Mutating a minibinder against a Breznakia DUF1307 protein

The target is a DUF1307 domain-containing protein from Breznakia.

Target sequence: MKKTIIGLLLCLILVGCSGSSNKTVCTFSKGSDSYEITITEDREKIGHVNYTITSVDEQYKDLKEDDVKSFETLMQQQVDGKKGIEIEVDAKDDALSITFKLDIQKLDTIPDVLLNSGKSLDELKVMTVKDFKKTLENEGATCK

Starting binder sequence: SSARERVQIAMKIIQKAMEIIKEIIEELEEKKKKGGDDEEVKEALEAAKSLLNILKIGYLYLDSLLSSISAAIFGSNQ

The predicted pose of the binder on its target:
Amino acid sequence: MKKTIIGLLLCLILVGCSGSSNKTVCTFSKGSDSYEITITEDREKIGHVNYTITSVDEQYKDLKEDDVKSFETLMQQQVDGKKGIEIEVDAKDDALSITFKLDIQKLDTIPDVLLNSGKSLDELKVMTVKDFKKTLENEGATCK
Amino acid sequence: SSARERVQIAMKIIQKAMEIIKEIIEELEEKKKKGGDDEEVKEALEAAKSLLNILKIGYLYLDSLLSSISAAIFGSNQ
Repeated sequence: MKKTIIGLLLCLILVGCSGSSNKTVCTFSKGSDSYEITITEDREKIGHVNYTITSVDEQYKDLKEDDVKSFETLMQQQVDGKKGIEIEVDAKDDALSITFKLDIQKLDTIPDVLLNSGKSLDELKVMTVKDFKKTLENEGATCK
Repeated sequence: SSARERVQIAMKIIQKAMEIIKEIIEELEEKKKKGGDDEEVKEALEAAKSLLNILKIGYLYLDSLLSSISAAIFGSNQ
């Protein structure tokens, strides 16, 4: 019994470690807003893109969790029926964050947050993480 | 183009709506001071505050789209 539990814990640890090694994080700031773009690799191509905007302002202090959740639900409803798009909203203290979670290879439409890229859906699906990172760096992002 | 203009118009509408809702909240808070525990005033105040919260979040959502559309991150104007 103890050996089985230890074996399961080791399996969970190994699976988690394998998934995180191909992550690129790019950050950018504009005024009081900060942007974090997390990019995962799928055989040199883009797997997932998490695009987070965080704004810090007194007006966000003490937002009710029910209102945050209601907004998240409404926005998720707007993307229902589209593949590869999830929206999360988080509020803590005076910080409000909105995250667009994009599974690039599953997309069947270009998400609104990527419309200005000038790339077609087919072009996004073949783009390398290296080229995506370089594009963000050319636009002023700091990537690790 | 037209998507960017629609976002900008929506943000202006939300700003005006937030201004109006803030004024309504101020009036309801004054009524609450004068009238004590009027349940209709209390319910209206909570509803107005929730609507203001939704508008604040919606404004940031649209601003995030506008920043992407304006190419702050992607496809910046050269």

All structures and binding effects here are computational predictions, and none is measured in an experiment.

Trial 1. With tryptophan in place of Asn53, in the binder's second helix, predicted affinity is far lower. Asparagine lies against the target's Leu63 and Asp67 and hydrogen-bonds to the latter. The variant cannot be placed reliably, perhaps because the bulky indole suits this partly polar spot badly. The starting design remains the incumbent.

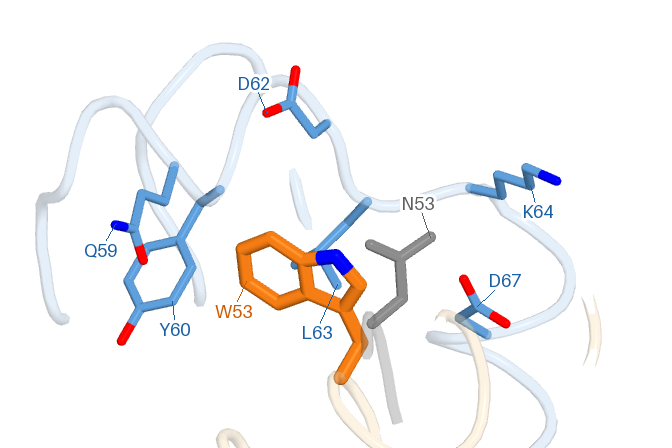
Tryptophan in place of binder Asn53 near target Leu63 and Asp67, with the old side chain gray, the new one orange and target residues blue. Only one of the repeated predictions is pictured each time, with dashes for its possible hydrogen bonds; the text counts only contacts that most of the models share.

Trial 2. Phenylalanine in place of Tyr61, also in the second helix, gives a poorer predicted binder. Tyrosine sits among the target's hydrophobic Phe71, Met75 and Phe100. Only a hydroxyl is removed, yet the modelled pose becomes uncertain, which these contacts do not explain. Tyrosine stays.

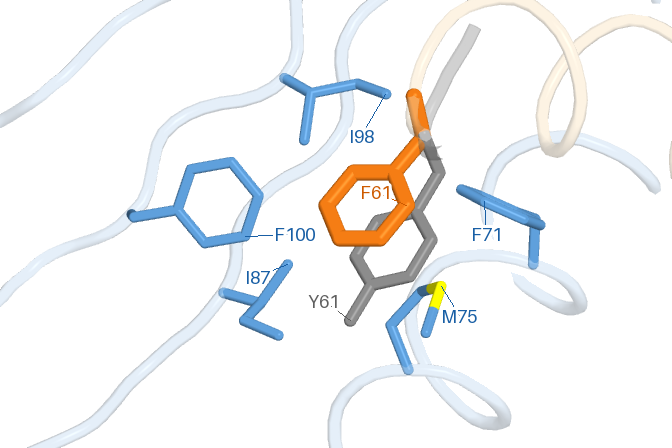
Phenylalanine in place of binder Tyr61, near target Phe71, Met75 and Phe100.

Trial 3. Isoleucine in place of the binder's Leu60 reduces predicted binding. Leucine rests on the target's strand residues Ile53, Ser55, Leu96 and Ile98, while the variant finds no dependable pose. Isoleucine is similarly hydrophobic but branches nearer the backbone, so shape probably matters here. Leucine is retained.

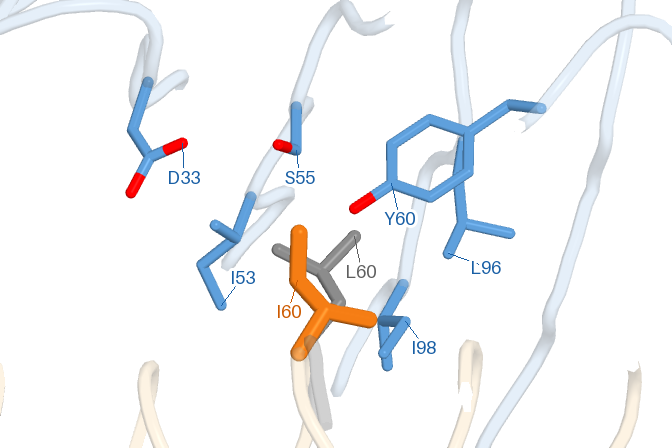
Isoleucine in place of binder Leu60, near target Ile53, Ser55, Leu96 and Ile98.

Trial 4. Phenylalanine in place of Glu46, alanine in place of Tyr61 and glycine in place of Leu65 are together predicted to be severely damaging. These second-helix mutations remove a salt bridge to the target's Lys64, the ring beside its Phe71, Met75 and Phe100, and the side chain touching its Asp112 and Val113. Any of these losses could explain why no convincing complex emerges, and all three mutations are dropped.

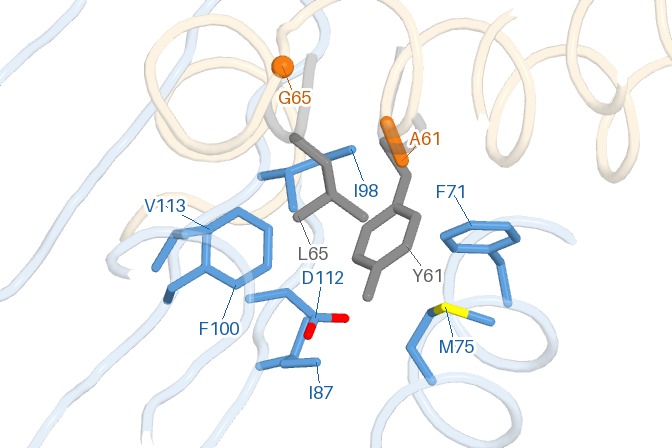
Alanine in place of binder Tyr61 and glycine in place of Leu65, overlaid on the earlier pose near target Phe71, Phe100 and Val113.

Trial 5. With proline in place of Ile69, early in the binder's third helix, the modelled interaction gets stronger. Isoleucine has no consistent partner, whereas proline meets the target's Phe28 and Tyr51. Proline often fits a helix's first turn and pairs well with aromatic rings, and either property may help. This variant becomes the incumbent.

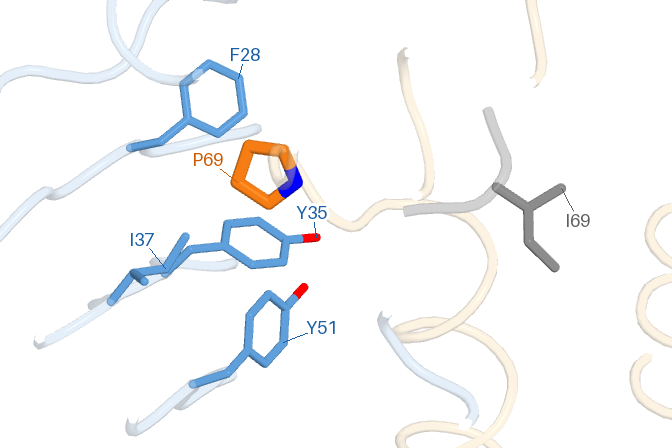
Proline in place of binder Ile69 near target Phe28 and Tyr51, with the old binder overlaid on the new pose.

Trial 6. Aspartate in place of Lys49, threonine in place of Ile54 and methionine in place of Tyr61 make a much poorer predicted binder. In the incumbent's second helix, Lys49 grazes the target's Asp67, and Ile54 lies against that residue and Phe71. Binder Tyr61 now supplements its hydrophobic contacts with a hydrogen bond to target Asp112. The variant's placement is unreliable. Repulsion from Asp67 and lost packing are both plausible causes, but they cannot be separated. None of the mutations is kept.

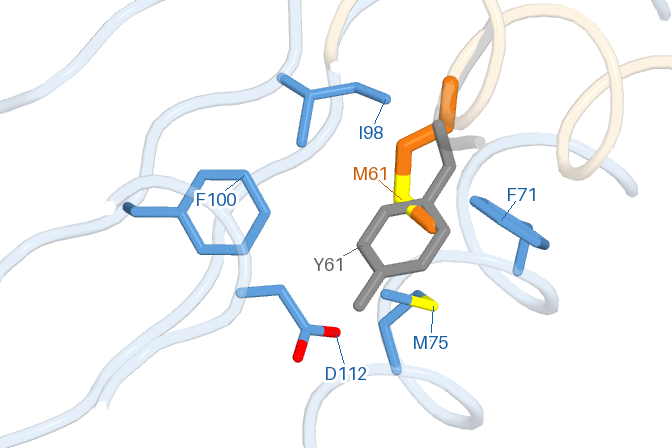
Methionine in place of binder Tyr61, near target Phe71, Met75, Phe100 and Asp112.

Trial 7. Combining arginine in place of Lys49, serine in place of Asn53 and phenylalanine in place of Pro69 sharply reduces predicted binding. Arginine preserves the binder's charge near target Asp67, but serine may be too short to reproduce asparagine's hydrogen bond to it. Phenylalanine also displaces the proline that fits against target Phe28 and Tyr51. There is no trustworthy pose to show which change matters, and the incumbent stands.

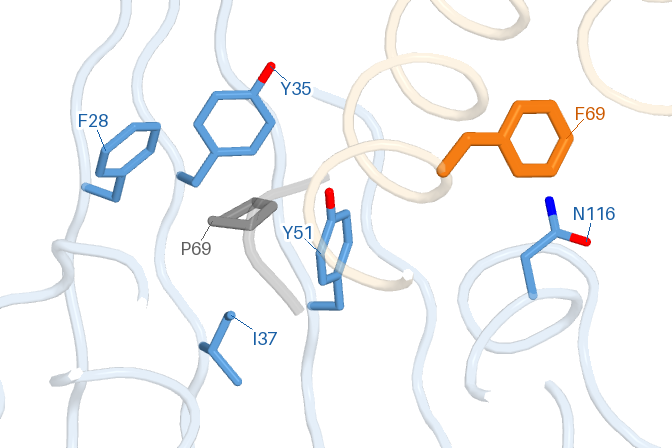
Phenylalanine in place of binder Pro69, overlaid on the earlier pose near target Phe28 and Tyr51.

Trial 8. For glutamate in place of Lys22, in the binder's first helix, predicted affinity is lower. The lysine makes no lasting contact with the target, yet reversing its charge leaves the complex poorly defined. The contacts offer no explanation, and lysine stays.

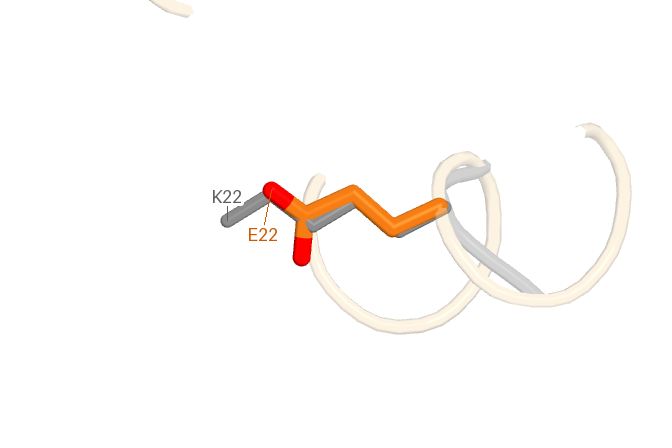
Glutamate in place of binder Lys22, overlaid on the earlier pose, with no target residue near enough to draw.

Trial 9. Proline in place of Ser68, at the start of the binder's third helix, is predicted to be advantageous. Serine only brushes the target's Tyr35, Tyr51 and Val113, while proline settles against its Phe28. Binder Ser67 also gains a hydrogen bond to target Tyr51, and binder Tyr61 reaches target Ile98. Consecutive prolines may stiffen this turn in a useful shape. The mutation joins the incumbent.

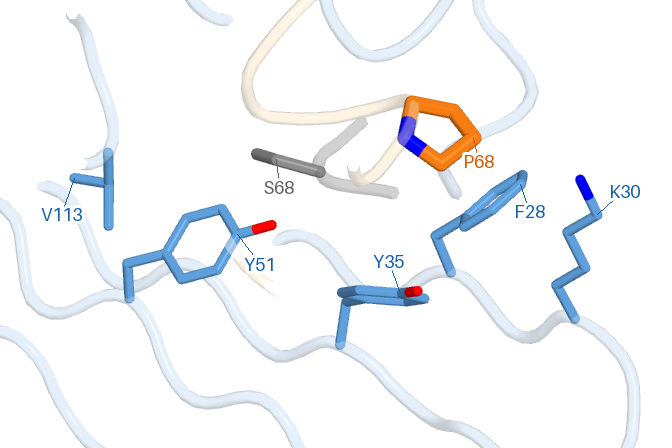
Proline in place of binder Ser68, near target Phe28, Tyr35 and Tyr51.

Trial 10. Methionine in place of Ile57, in the binder's second helix, improves predicted binding. It keeps isoleucine's contacts with the target's Val68, Phe71 and Leu96 and extends to Leu63 and Asp67, suggesting that a longer, flexible chain fills this hollow better. Elsewhere, binder Ile73 picks up target Tyr51, though binder Tyr61 loses touch with target Phe71 and Ile98. Methionine is carried forward.

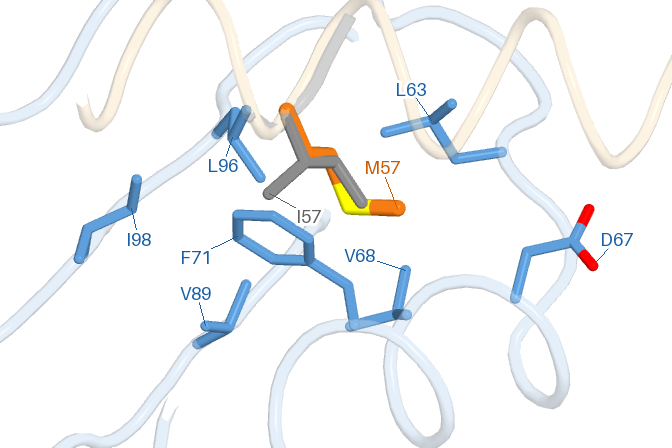
Methionine in place of binder Ile57, near target Leu63, Asp67, Val68, Phe71 and Leu96.

Trial 11. With phenylalanine in place of Tyr61, lysine in place of Asp63 and valine in place of Ala72, predicted affinity is higher. Phenylalanine gives up the hydrogen bond to target Asp112, but keeps Met75 and Phe100 and adds Ile98 and Val113. Lysine turns a like-charge pairing with target Asp33 into a salt bridge. In the third helix, alanine touches only the target's Glu139, while valine also reaches Phe132, Thr135 and Leu136. Binder Ser64 gains a backbone hydrogen bond to target Tyr51, while the binder's Leu65, Ile73 and Phe74 shed some packing.

No single mutation can be credited. Phenylalanine alone lowered predicted affinity in trial 2, so either its surroundings now suit it or its companions outweigh its cost. All three enter the incumbent.

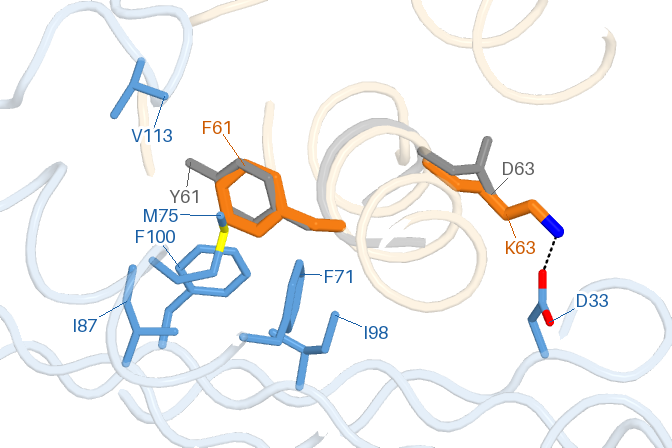
Phenylalanine in place of binder Tyr61 and lysine in place of Asp63, near target Asp33, Met75, Ile98 and Phe100.

Trial 12. Aspartate in place of the binder's Ile54 makes the modelled interaction much weaker. Isoleucine lies against the target's Phe71, which aspartate scarcely reaches. The likely cost is trading hydrophobic cover for a charge, close to the target's similarly charged Asp67. Isoleucine remains.

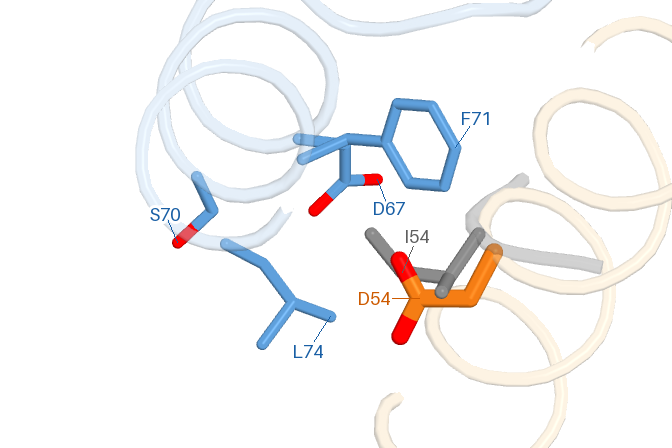
Aspartate in place of binder Ile54, near target Asp67, Phe71 and Leu74.

Trial 13. Proline in place of Gly36, in a binder loop, leaves predicted binding essentially unchanged. Neither residue engages the target consistently, so stiffening this loop appears to offer the interface little. The incumbent keeps glycine.

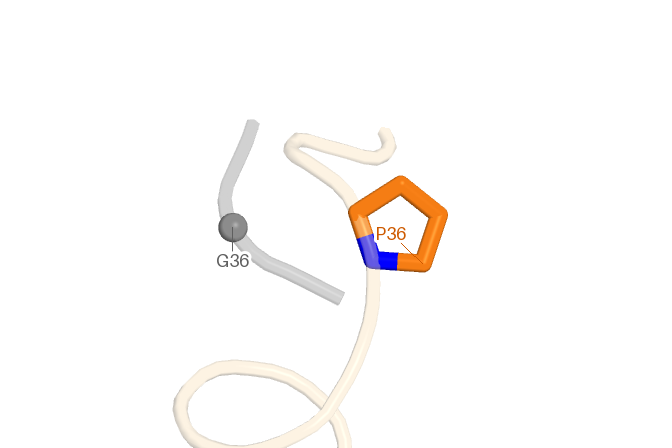
Proline in place of binder Gly36, with the old binder overlaid on the new pose and no target residue within drawing range.

Trial 14. Methionine in place of Ser76, in the binder's tail, is predicted to be tolerated, with no clear gain. Both side chains touch the target's Leu115. Binder Phe61 gains contact with target Leu114 as binder Val72 loses target Glu139, and these shifts may roughly cancel. The mutation is not adopted.

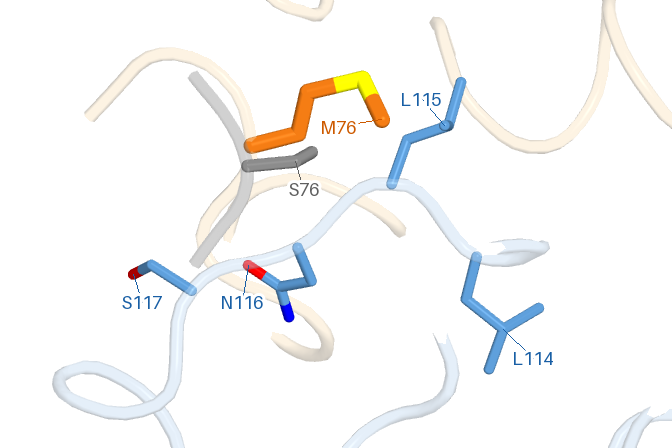
Methionine in place of binder Ser76, beside target Leu114, Leu115 and Asn116.

Trial 15. Lysine in place of the binder's Leu60 yields a far poorer predicted binder. It forms a salt bridge with the target's Asp33 and touches Ser55, Tyr60 and Leu96, but abandons Ile53 and Ile98. The pose moves, and despite some new packing elsewhere, the binder loses the Lys63 salt bridge, the Ser64 backbone hydrogen bond and Ile54's contact with target Phe71. The new ion pair merely replaces another, apparently at the expense of hydrophobic packing. Leucine stays.

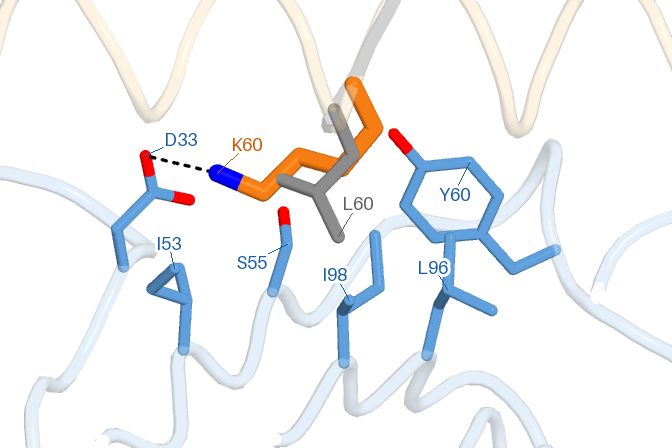
Lysine in place of binder Leu60, near target Asp33, Ile53, Tyr60 and Ile98.

Trial 16. With glutamate in place of the binder's Leu60, predicted binding is greatly reduced. Glutamate hydrogen-bonds to the target's Ser55 and Tyr60, but sits near the negative Asp33 and leaves Ile53, Leu96 and Ile98. Binder Ser64 again loses its bond to target Tyr51. Since both charges fare badly, lost hydrophobic contact seems more important than the sign of the charge. The incumbent is unchanged.

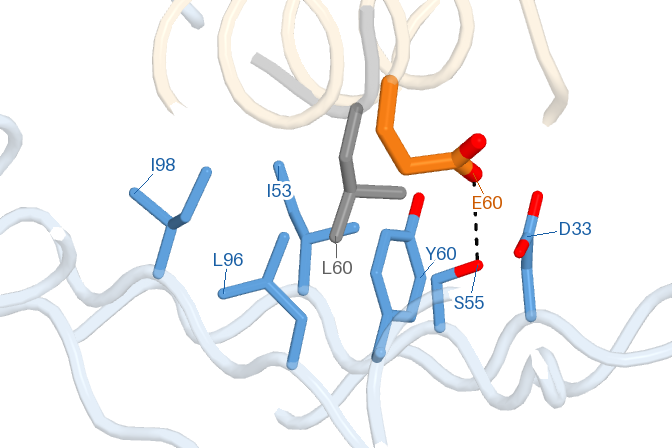
Glutamate in place of binder Leu60, near target Asp33, Ser55 and Tyr60.

Trial 17. Glutamine in place of the binder's Leu60 is predicted to be highly damaging. It hydrogen-bonds to the target's Asp33, Ser55 and Tyr60 and still touches Leu96, but not Ile53 or Ile98. The binder shifts, breaking the bonds from its Lys56, Lys63 and Ser64 to target Gln59, Asp33 and Tyr51, respectively. Even uncharged polar groups seem a poor exchange for leucine's fit, so leucine is kept.

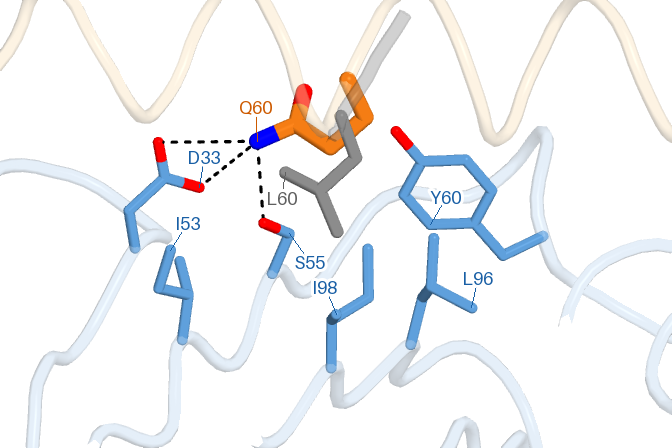
Glutamine in place of binder Leu60, near target Asp33, Ser55, Tyr60 and Leu96.

Trial 18. With leucine in place of Ala3, isoleucine in place of Met57 and aspartate in place of Ser76, the modelled interaction gets weaker. In the binder's first helix, alanine skims target Leu115, whereas leucine meets Asn116. Isoleucine gives up methionine's reach to target Leu63 and Asp67, and aspartate loses serine's contact with target Leu115. The binder's Ile54, Phe61 and Ser64 gain some packing, apparently too little to compensate. Trial 10 makes the return to isoleucine a likely contributor, though it is not isolated here. The set is discarded.

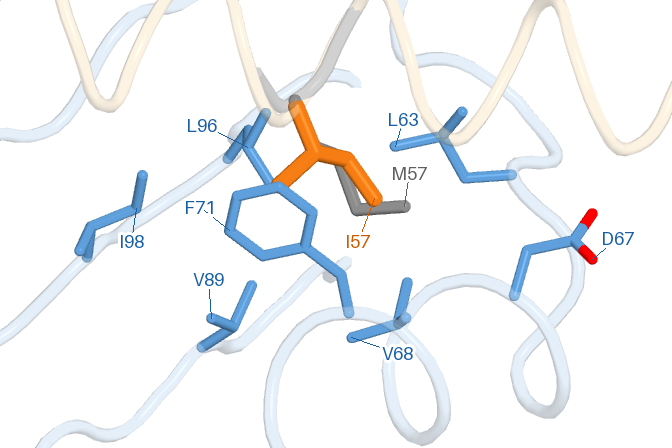
Isoleucine in place of binder Met57, near target Leu63, Asp67, Phe71 and Leu96.

Trial 19. Proline in place of Ala3, glycine in place of Ser70 and methionine in place of Ser76 give a better predicted binder. Proline rests on the target's Asn116, and methionine maintains the contact with Leu115. In the third helix, glycine exchanges serine's packing against target Tyr51 for a backbone hydrogen bond to it. Binder Phe61 also meets target Phe71, and binder Ser64 packs against target Tyr51. Methionine alone made little difference in trial 14, which suggests a role for proline, glycine or the combination. All three are kept.

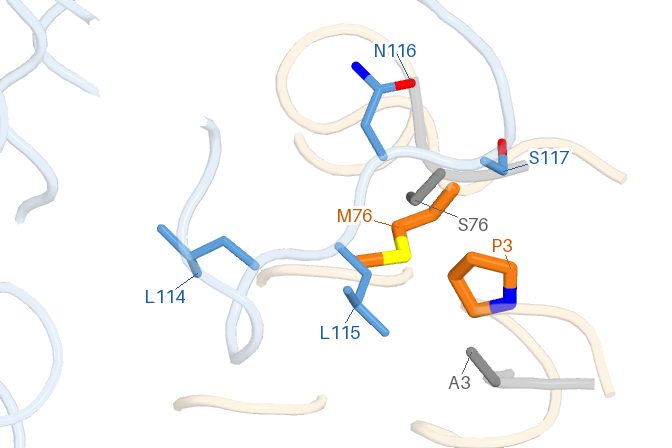
Methionine in place of binder Ser76 and proline in place of Ala3, near target Leu115 and Asn116.

This last incumbent is the best design overall, with a confidently modelled interface and far higher predicted affinity than the start.

Final binder sequence: SSPRERVQIAMKIIQKAMEIIKEIIEELEEKKKKGGDDEEVKEALEAAKSLLNILKMGYLFLKSLLSPPGAVIFGMNQ

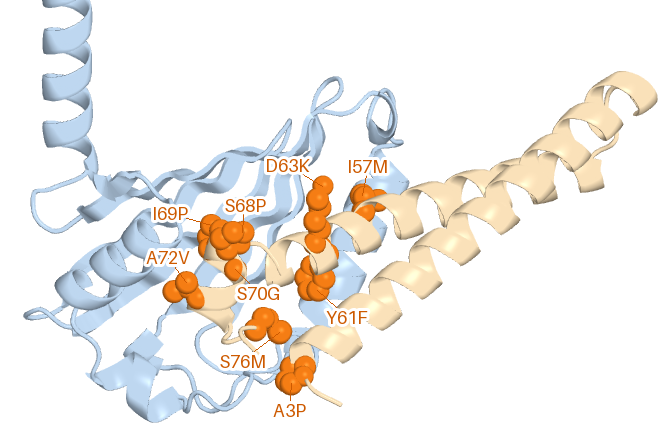
The whole final complex, with the target pale blue, the binder pale orange and side chains that differ from the start as orange spheres.

The predictions favor a hydrophobic face on the binder's second helix. Position 60 prefers leucine against the target's Ile53, Leu96 and Ile98, and position 57 prefers methionine reaching from the target's Leu96 to its Leu63. Isoleucine at 54 covers target Phe71. An aromatic ring at 61 lies beside target Met75 and Phe100, with phenylalanine favored only in combination with other mutations.

Polar partners belong around that face. Binder Glu46 pairs with target Lys64, binder Ser50 and Asn53 with target Asp67, binder Lys56 with the backbone of target Gln59, and binder Lys63 with target Asp33, although most of these are not tested singly.

In the third helix, the predictions favor prolines at 68 and 69 against the target's Phe28. The best design follows them with glycine at 70, bonded to target Tyr51, and the hydrophobic Val72, Ile73 and Phe74, which cover a surface including the target's Ile37, Leu102 and Phe132.

The changes to avoid are charged or polar side chains at binder position 60, aspartate at 54 and tryptophan at 53, and, less severely, isoleucine at 60 and glutamate at 22. At the centre of this interface, the predictions favor close hydrophobic fit over extra hydrogen bonds or salt bridges.